The target was an acyl carrier protein from Actinomycetes.

Target sequence: MTSTPPPPGRAEILDWLAGVGPRPPDAERLDSMELAWLVHQVEQRYGVALDDDQLERMSTIDDAVAVLREVLTSHV

Starting antibody Fv, with the heavy (HC) and light (LC) chains each numbered sequentially: VH: QVQLVQSGAEVKKPGASVKVSCKGSGYTSAFLVAHWVRQAPGQRLEWIGEIYPPSRATKYNQKFKGRVTLTVDISASTAYMELSSLRSEDTAVYYCARMDIRRRYLSLGIWGQGTLVTVSS VL: DVVMTQSPLSLPVTPGEPASISCRSSQSLLNPFIGDLLNWYLQKPGQSPQLLIYGASNRASGVPDRFSGSGSGTDFTLKISRVEAEDVGVYYCMQIGFQQSTFGQGTKVEIK

Backbone model:
């Protein structure tokens, strides 16, 4: 467990969310199903469980990008 | 231990509105996805809607379109369901329930005690 | 809208005997990434509903192993291998959907 992929960008997150179901093209807000799927993808790909404070900050796709960059570049 | 505590019973007249609160305690967080479910006397459970607090995204049962509004107060760990233009057939026990979204196991694992709303003339 | 249909609606049982409850959905509940979005709940007399089974086949924490769920897509079954007196109540299947969620009619299990 010495190597992890780089944090996802907006394009990667949108690609993951396409597997959940159709989205309006300009929708930024995450709903409950989308967040659940995103959390599952993060856990599977990076082996990281997000805490309550981190998940509370994930209101939009751009929020998710920012939170995940922060979490996945930290080694604490 | 996570608990959901709902506001007390209400008696309303037809045409009025009711607002039921659901306060989480214990490990309640921004991931308190609040589902609302009702049960009229002797009837099945009926899903009303859900709200995801961080984005405030909502989903509603079309049966209640225009009459139900779901809101949250994140700082108070409290979800609200408001039902307007009440009718006698809205007499029911109203439940809130929490869905945990940390895994793909989407289920309603924690339920409030229920709030009886009686609509009578 | 997804319609959930349970059978039977009333199930009188003798303690120690098996019981089986069927739930059929009008549309497939299988998501290729998440699995089957089908749950089972028990509402004991005078109580709030409690989760029994999630994802069609996974027992919730604290649920005895005499309860099992099976099925996929449109046809689902809840089985109680040996019914006990505390198992009486109304059993509901529920689908969690992308636009809305739906309960079945309920199956009342009672001691005969």
């Amino acid at each position: 467990m010495t190597s992890t992929p780089p944090p996802p960008g907006r394009a990667e997150i949108l690609d993951w969310l396409a597997g959940v179901g159709p989205r309006p093209p300009d929708a930024e807000r995450l709903d409950s199903m989308e967040l659940a799927w995103l959390v599952h993808q993060v856990e599977q790909r990076y082996g990281v469980a997000l805490d309550d404070d981190q998940l509370e900050r994930m209101s939009t796709i751009d929020d998710a990008v920012a939170v995940l960059r922060e979490v996945l570049t930290s080694h604490v | 231990q996570v608990q959901l505590v709902q506001s007390g019973a209400e008696v309303k007249k037809p045409g009025a509105s009711v607002k039921v609160s659901c306060k989480g305690s214990g490990y309640t967080s921004a991931f308190l996805v609040a589902h609302w479910v009702r049960q009229a006397p002797g009837q099945r459970l009926e899903w009303i809607g859900e709200i995801y607090p961080p984005s405030r995204a909502t989903k509603y049962n079309q049966k209640f379109k225009g009459r139900v509004t779901l809101t949250v107060d994140i700082s108070a760990s409290t979800a609200y369901m408001e039902l307007s233009s009440l009718r006698s057939e809205d007499t029911a026990v109203y439940y809130c329930a929490r869905m945990d979204i940390r895994r793909r196991y989407l289920s309603l694992g924690i339920w409030g005690q229920g709030t009886l709303v009686t609509v009578s003339s | 809208d997804v319609v959930m249909t349970q059978s039977p609606l009333s199930l009188p049982v003798t303690p120690g005997e098996p019981a089986s409850i069927s739930c059929r959905s009008s549309q497939s509940l299988l998501n290729p990434f998440i699995g089957d979005l089908l749950n089972w709940y028990l509402q004991k007399p005078g109580q709030s509903p409690q989760l029994l089974i999630y994802g069609a086949s996974n027992r919730a924490s604290g649920v005895p192993d005499r309860f099992s769920g099976s099925g996929s897509g449109t046809d689902f079954t809840l089985k109680i291998s040996r019914v006990e007196a505390e198992d009486v109540g109304v059993y509901y299947c529920m689908q969690i959907g992308f636009q809305q969620s739906t309960f079945g009619q309920g199956t009342k299990v009672e001691i005969k």

Every structure and outcome here was computed by prediction, and no binding was measured.

The first candidate carried HC F31W + P54Q. In the starting design, which served as the baseline, HC Phe31 rested against target Asp52 and Leu55, and HC Pro54 against target Glu56. The predicted effect was negative, and the antibody could no longer be placed reliably on the target. Tryptophan may have been too bulky, or the loop may have needed proline's rigidity, but the pair did not separate these possibilities.

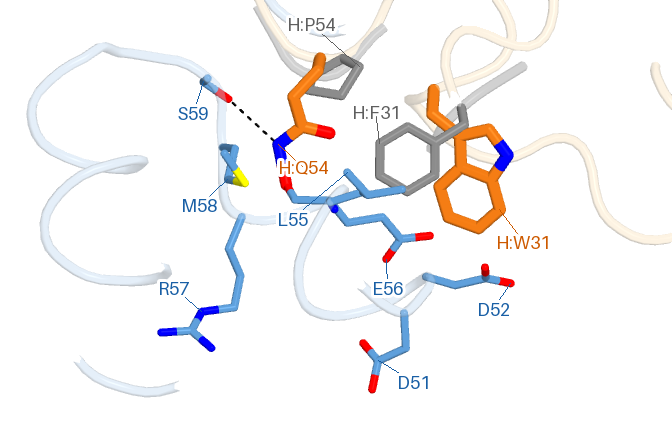
HC F31W + P54Q near target Asp52, Leu55 and Glu56, with old side chains in gray, new ones in orange and target residues in blue. The close-ups each come from a single predicted structure, whose polar contacts are dashed; the description keeps to bonds found in a majority of the models.

HC I101L changed a CDR-H3 isoleucine that touched target Ser32, Leu35 and Ala36. It scored about level with the baseline and was not kept. Leucine held on to Leu35 and Ala36 but not Ser32, while HC Leu32 and Pro54 picked up contacts elsewhere. A hydrophobic side chain of the same size apparently did much the same job.

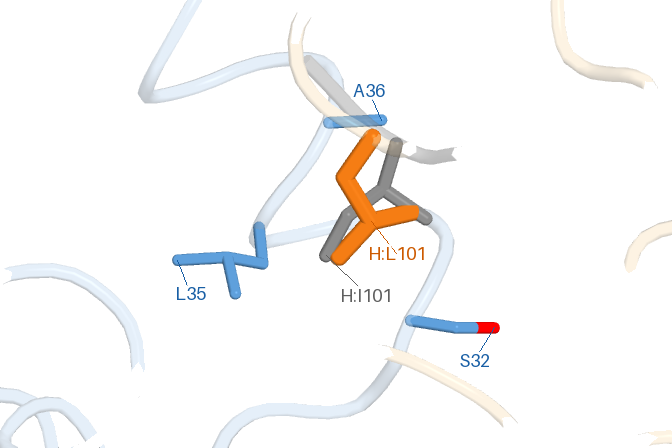
HC I101L beside target Ser32, Leu35 and Ala36.

In CDR-L1, LC I34V shortened an isoleucine that lay against target Trp37. The predicted effect was neutral, and isoleucine stayed. Valine made no consistent contact with the target, which suggests that this touch on Trp37 contributed little.

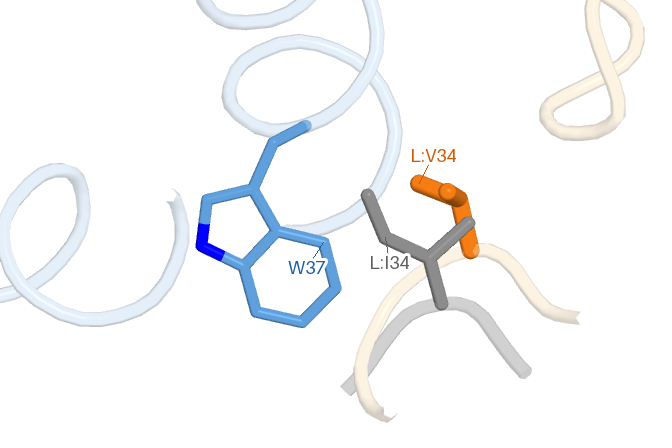
LC I34V next to target Trp37.

HC A57F put an aromatic ring in CDR-H2, where alanine had touched only target Asp31. This candidate scored above the baseline and replaced it. Phenylalanine kept Asp31 and also reached target Arg29, while HC Ala30 gained a contact with target Asp52. A ring can lie along the long side chain of an arginine, so the gain probably came from covering surface that a methyl group could not reach.

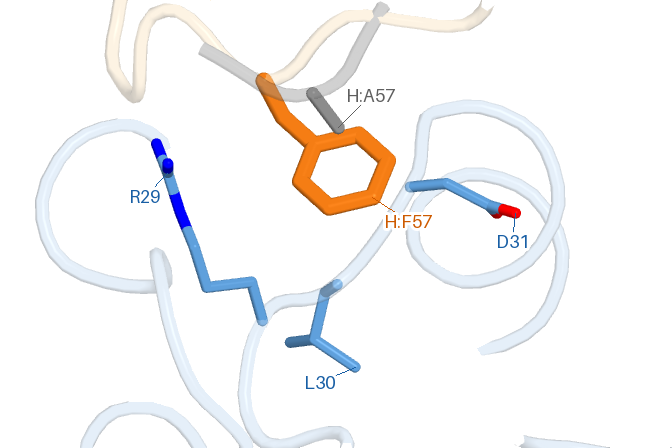
HC A57F with target Arg29, Leu30 and Asp31.

Next came HC S55L. The serine sat against target Ser59 and made a backbone hydrogen bond to target Arg29. The candidate was inferior by the score, and its binding arrangement became uncertain. A branched, greasy side chain may be a poor match for this polar stretch of target loop, though there were no dependable contacts to confirm that.

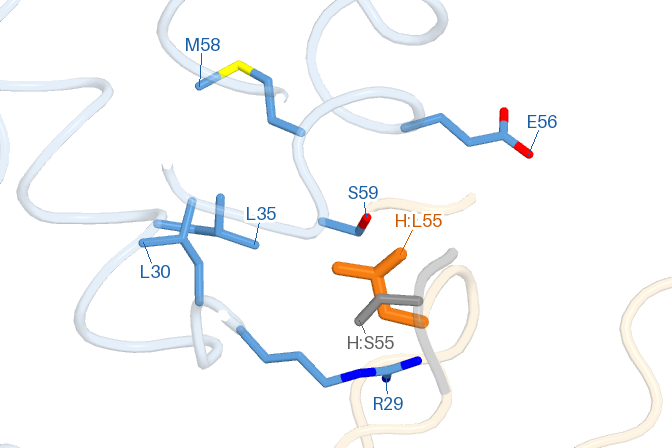
HC S55L near target Arg29, Leu30 and Ser59.

HC F57Q exchanged the ring lying on target Arg29 and Asp31 for a polar amide. The score was about unchanged, so phenylalanine remained. Glutamine touched both residues and added a hydrogen bond to Arg29. Reaching that arginine therefore seemed to matter more than being aromatic.

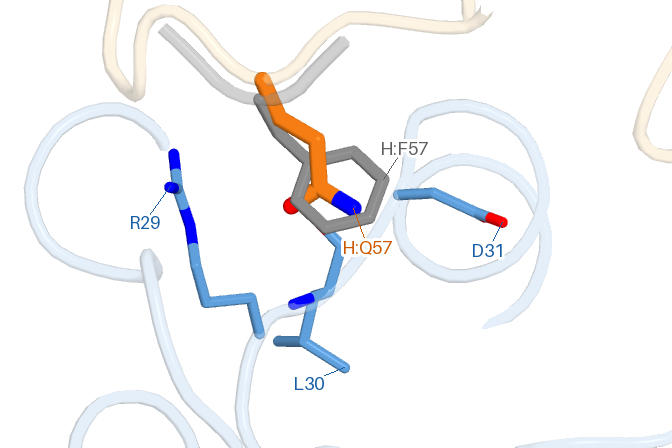
HC F57Q alongside target Arg29, Leu30 and Asp31.

In CDR-H1, HC A30H enlarged an alanine that nestled against target Asp52 and Glu56. It scored below the baseline. Histidine kept only Glu56, and the neighboring HC Ser29 lost its hydrogen bond to Asp52. HC Phe31 and Ile101 also gave up contacts, and gains such as a salt bridge from HC Arg102 to target Asp52 did not compensate. The larger ring probably nudged the loop out of position.

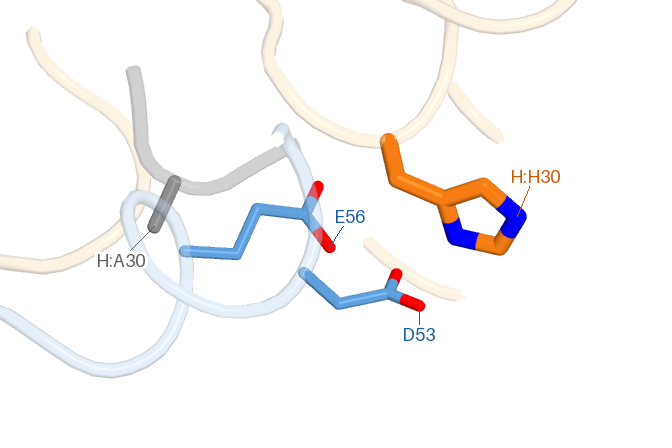
HC A30H near target Asp53 and Glu56, with the old binder laid onto the new pose.

HC E50Y + F57R altered a glutamate that hydrogen-bonded to target Ser32, along with the phenylalanine on target Arg29 and Asp31. The predicted effect was strongly negative, and no trustworthy model of the complex emerged. Tyrosine may not have reproduced the glutamate's bond, and the new arginine may have been repelled by target Arg29. Either edit, or both, could have been responsible.

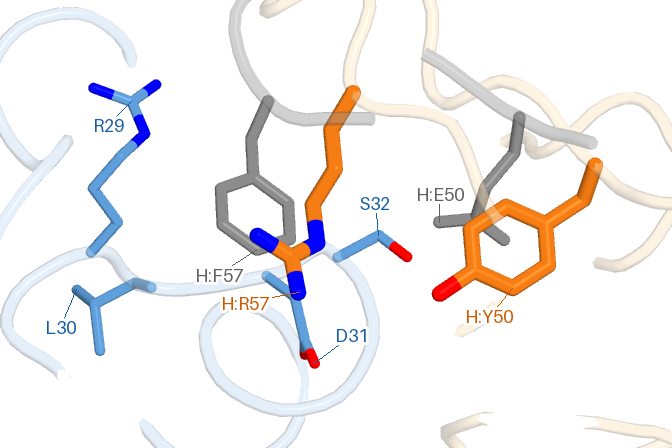
HC E50Y + F57R with target Arg29, Leu30, Asp31 and Ser32.

Another CDR-H2 pair, HC S55N + F57Y, replaced the serine at target Arg29 and Ser59 and the phenylalanine at target Arg29 and Asp31. This candidate was comparable to the baseline by the score and was set aside. Asparagine preserved the serine's contacts and added hydrogen bonds to the backbone of target Leu30 and Ser59. Tyrosine touched the same residues as phenylalanine, while HC Ala30 lost target Asp52. Extra hydrogen bonds brought no net gain in this combination.

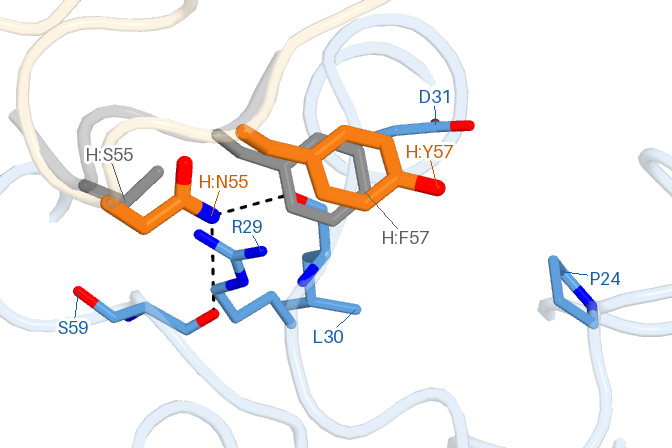
HC S55N + F57Y among target Arg29, Leu30, Asp31 and Ser59.

HC E50L swapped the glutamate bonded to target Ser32 for a hydrophobic residue. It scored far below the baseline, and the prediction no longer settled on a clear docking position. Leucine's side chain cannot accept a hydrogen bond. Since both candidates lacking HC Glu50 fared badly, its carboxylate was likely an anchor for the interface.

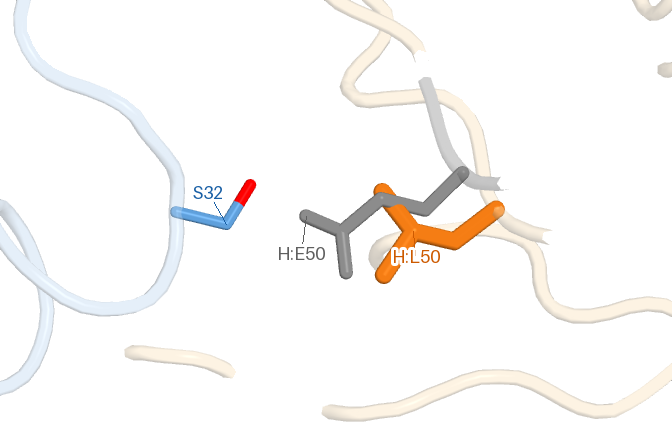
HC E50L beside target Ser32.

HC F57Y + I101F changed the ring on target Arg29 and Asp31 together with the isoleucine, which in this baseline touched target Leu35, Ala36 and Leu55. The pair was inferior by the score and left the antibody's placement in doubt. HC Tyr57 had been tolerated in an earlier pair, so suspicion fell on HC Phe101 crowding the target's helices, although that edit was not tried alone.

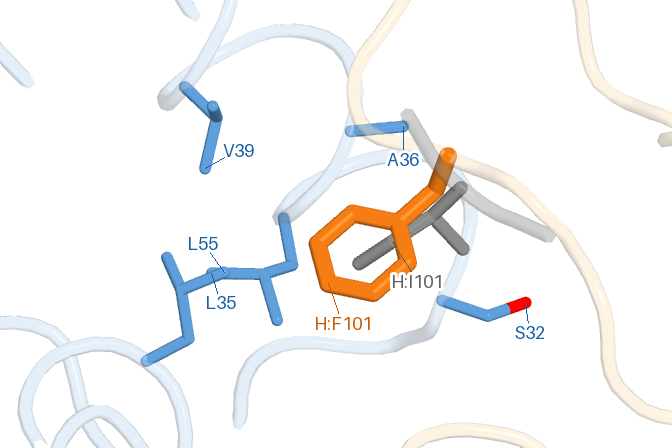
HC I101F surrounded by target Ser32, Leu35, Ala36, Val39 and Leu55.

In HC F31I + S55N, the outgoing phenylalanine had contacted target Asp51, Asp52 and Leu55, and the serine target Arg29 and Ser59. The predicted effect was strongly positive, and both edits entered the baseline. Isoleucine settled against target Asp52, Leu55 and Glu56, and asparagine again bonded to the backbone of target Leu30 and Ser59. Among several surrounding gains and losses, HC Arg102 acquired a salt bridge to target Asp52 and a contact with Leu55.

HC S55N had made little difference alongside F57Y, which hints that the smaller residue at HC position 31 mattered, perhaps by making room for Arg102. It was never isolated, however, so the credit belongs to the pair.

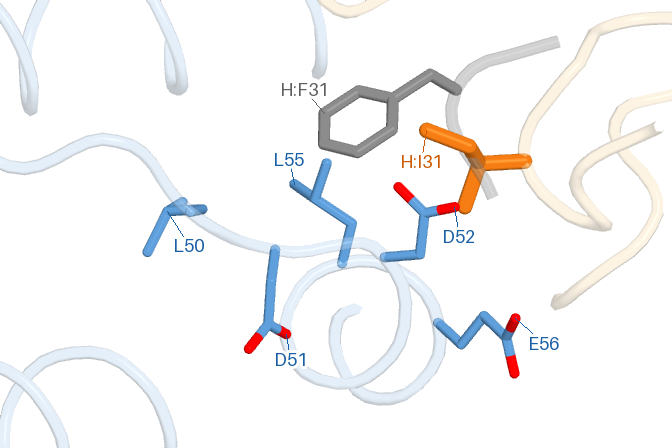
HC F31I with target Asp51, Asp52, Leu55 and Glu56.

HC I31H + P54K replaced the isoleucine on target Asp52, Leu55 and Glu56 and the proline on target Glu56. The candidate was far inferior by the score. Its new contacts looked attractive, with histidine hydrogen-bonding to Asp52 and lysine forming a salt bridge with Glu56. But the isoleucine's packing disappeared, as did hydrogen bonds from HC Tyr27 and Ser29 to target Asp52 and from HC Asn55 to target Ser59. Pairing with the acidic residues apparently could not make up for a poorer fit of the loops.

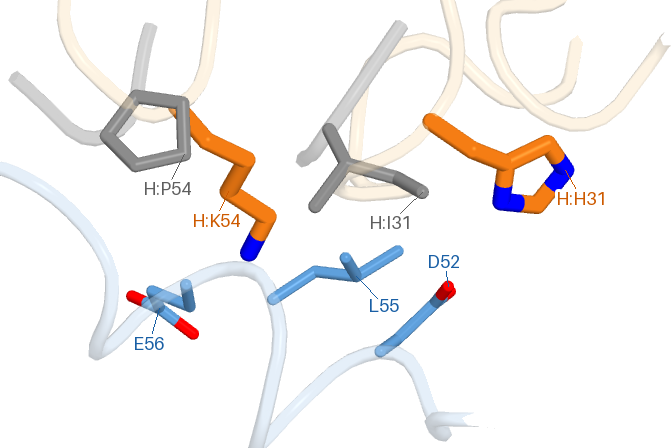
HC I31H + P54K facing target Asp52, Leu55 and Glu56.

Over in CDR-L3, LC F98R replaced a phenylalanine that by then only grazed target Met33. It was superior by the score and became the baseline. Arginine formed salt bridges with target Asp31 and Glu34, lay against Val20 and Met33, and hydrogen-bonded to the backbone of Pro22. A long side chain with a positive tip seemed to suit this mix of hydrophobic and acidic groups, despite the like charge of target Arg23 nearby.

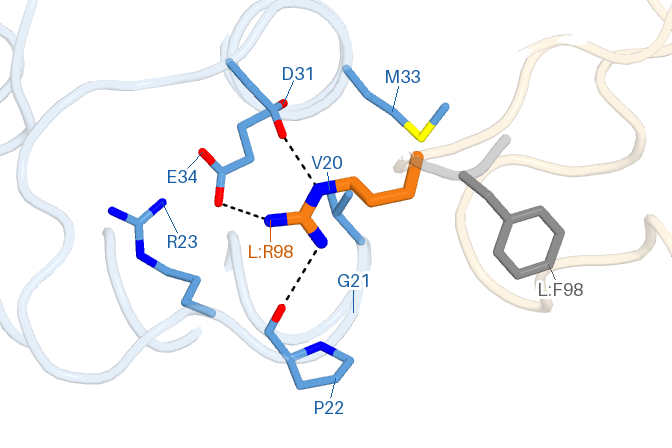
LC F98R among target Val20, Pro22, Arg23, Asp31, Met33 and Glu34.

HC I101K introduced a charge where isoleucine met target Ser32, Ala36 and Leu55. This candidate scored far below the baseline. Lysine merely brushed target Asp52, and both HC Ser29 and Arg102 lost their bonds to that aspartate, though HC Arg104 gained one to target His40. Burying a charge is costly, so lysine probably avoided the largely hydrophobic patch and disturbed its neighbors.

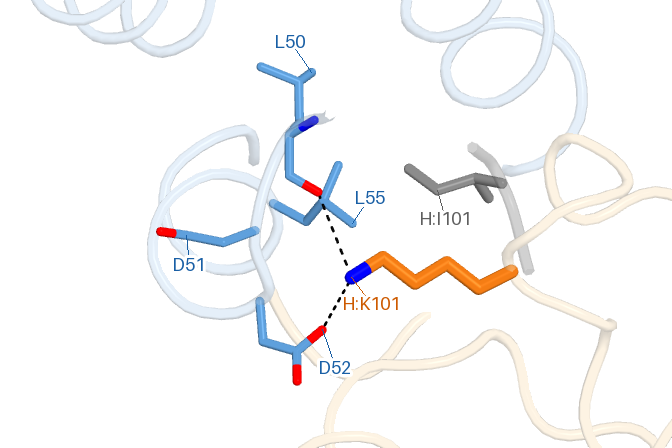
HC I101K near target Asp52 and Leu55, with the old binder superimposed on the new pose.

LC N31H changed an asparagine that hydrogen-bonded to the backbone of target Gly19. The predicted effect was negligible, and the edit was not carried forward. Histidine leaned on target Met33 instead, seemingly an even trade of a polar contact for packing.

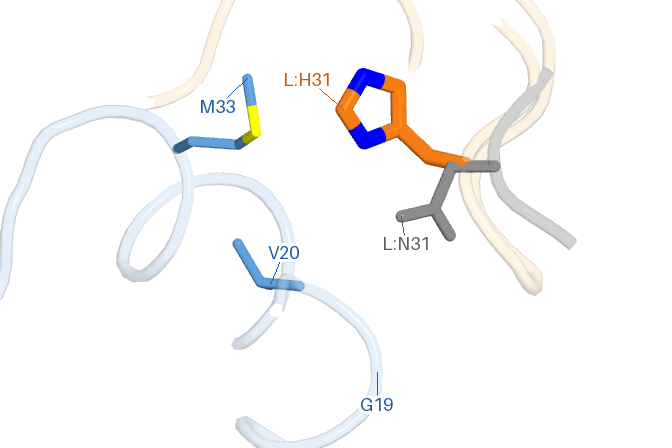
LC N31H with target Gly19, Val20 and Met33.

HC T28S trimmed a threonine that had no persistent contact with the target. It scored on a par with the baseline, so threonine stayed. The new serine hydrogen-bonded to target Asp52 while HC Ser29 stopped doing so, and some packing shifted elsewhere. The bond appeared simply to have passed between neighbors.

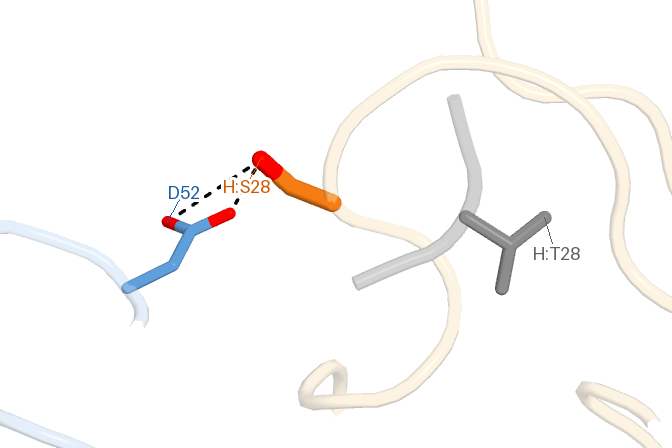
HC T28S next to target Asp52.

HC N55Y replaced the asparagine that touched target Arg29 and Ser59, made a backbone hydrogen bond to Arg29, and bonded to the backbone of Leu30 and Ser59. The predicted effect was large and negative. Tyrosine retained the packing and the Leu30 bond but lost the bonds to Arg29 and Ser59. Taken with the leucine result, this suggested a site suited to small polar side chains.

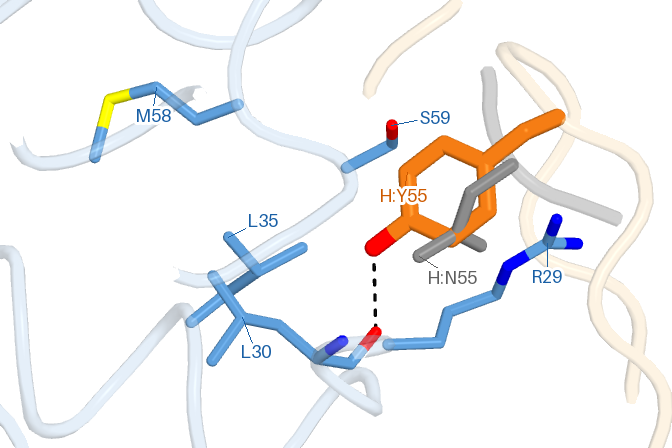
HC N55Y beside target Arg29, Leu30 and Ser59.

The best design overall combined HC F31I + S55N + A57F with LC F98R. It scored far above the starting antibody, and its interface was predicted with confidence.

Final sequence: VH: QVQLVQSGAEVKKPGASVKVSCKGSGYTSAILVAHWVRQAPGQRLEWIGEIYPPNRFTKYNQKFKGRVTLTVDISASTAYMELSSLRSEDTAVYYCARMDIRRRYLSLGIWGQGTLVTVSS VL: DVVMTQSPLSLPVTPGEPASISCRSSQSLLNPFIGDLLNWYLQKPGQSPQLLIYGASNRASGVPDRFSGSGSGTDFTLKISRVEAEDVGVYYCMQIGRQQSTFGQGTKVEIK

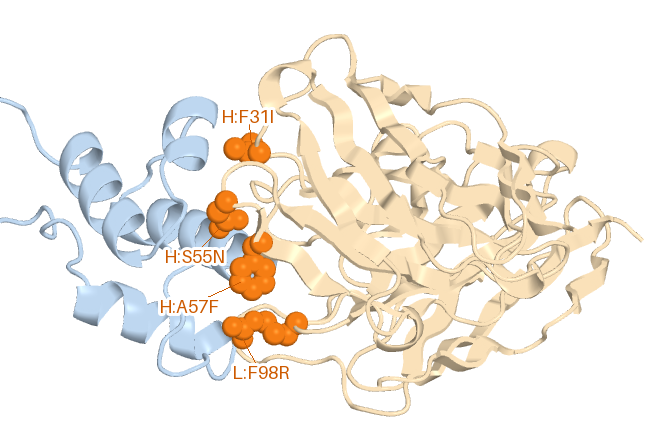
The whole final complex, with the target in pale blue, the binder in pale orange and the side chains that differ from the start as orange spheres.

Around the target's stretch from Arg29 to Glu34, the predictions favored precise polar partners: glutamate at HC 50 for Ser32, a small hydrogen-bonding residue such as asparagine at HC 55, and arginine at LC 98 for Asp31 and Glu34, alongside the existing salt bridge from HC Lys59 to Asp31. HC 57 did best with enough length to reach target Arg29, which phenylalanine and glutamine both supplied.

Against the target's helices, they favored medium-sized aliphatic side chains: isoleucine or leucine at HC 101 and, on the evidence of paired edits only, isoleucine at HC 31. Alanine was preferred to histidine at HC 30, and HC Ser29 and Arg102 held target Asp52 in the best model. HC 28, LC 31 and LC 34 tolerated the modest edits tried.

The predictions argued against removing HC Glu50, putting leucine or tyrosine at HC 55, or placing a positive charge at HC 101. Less certainly, they also disfavored rings at HC 31 and 101 and the replacement of HC Pro54. A new hydrogen bond or salt bridge was of little predicted value when it came at the expense of the surrounding fit.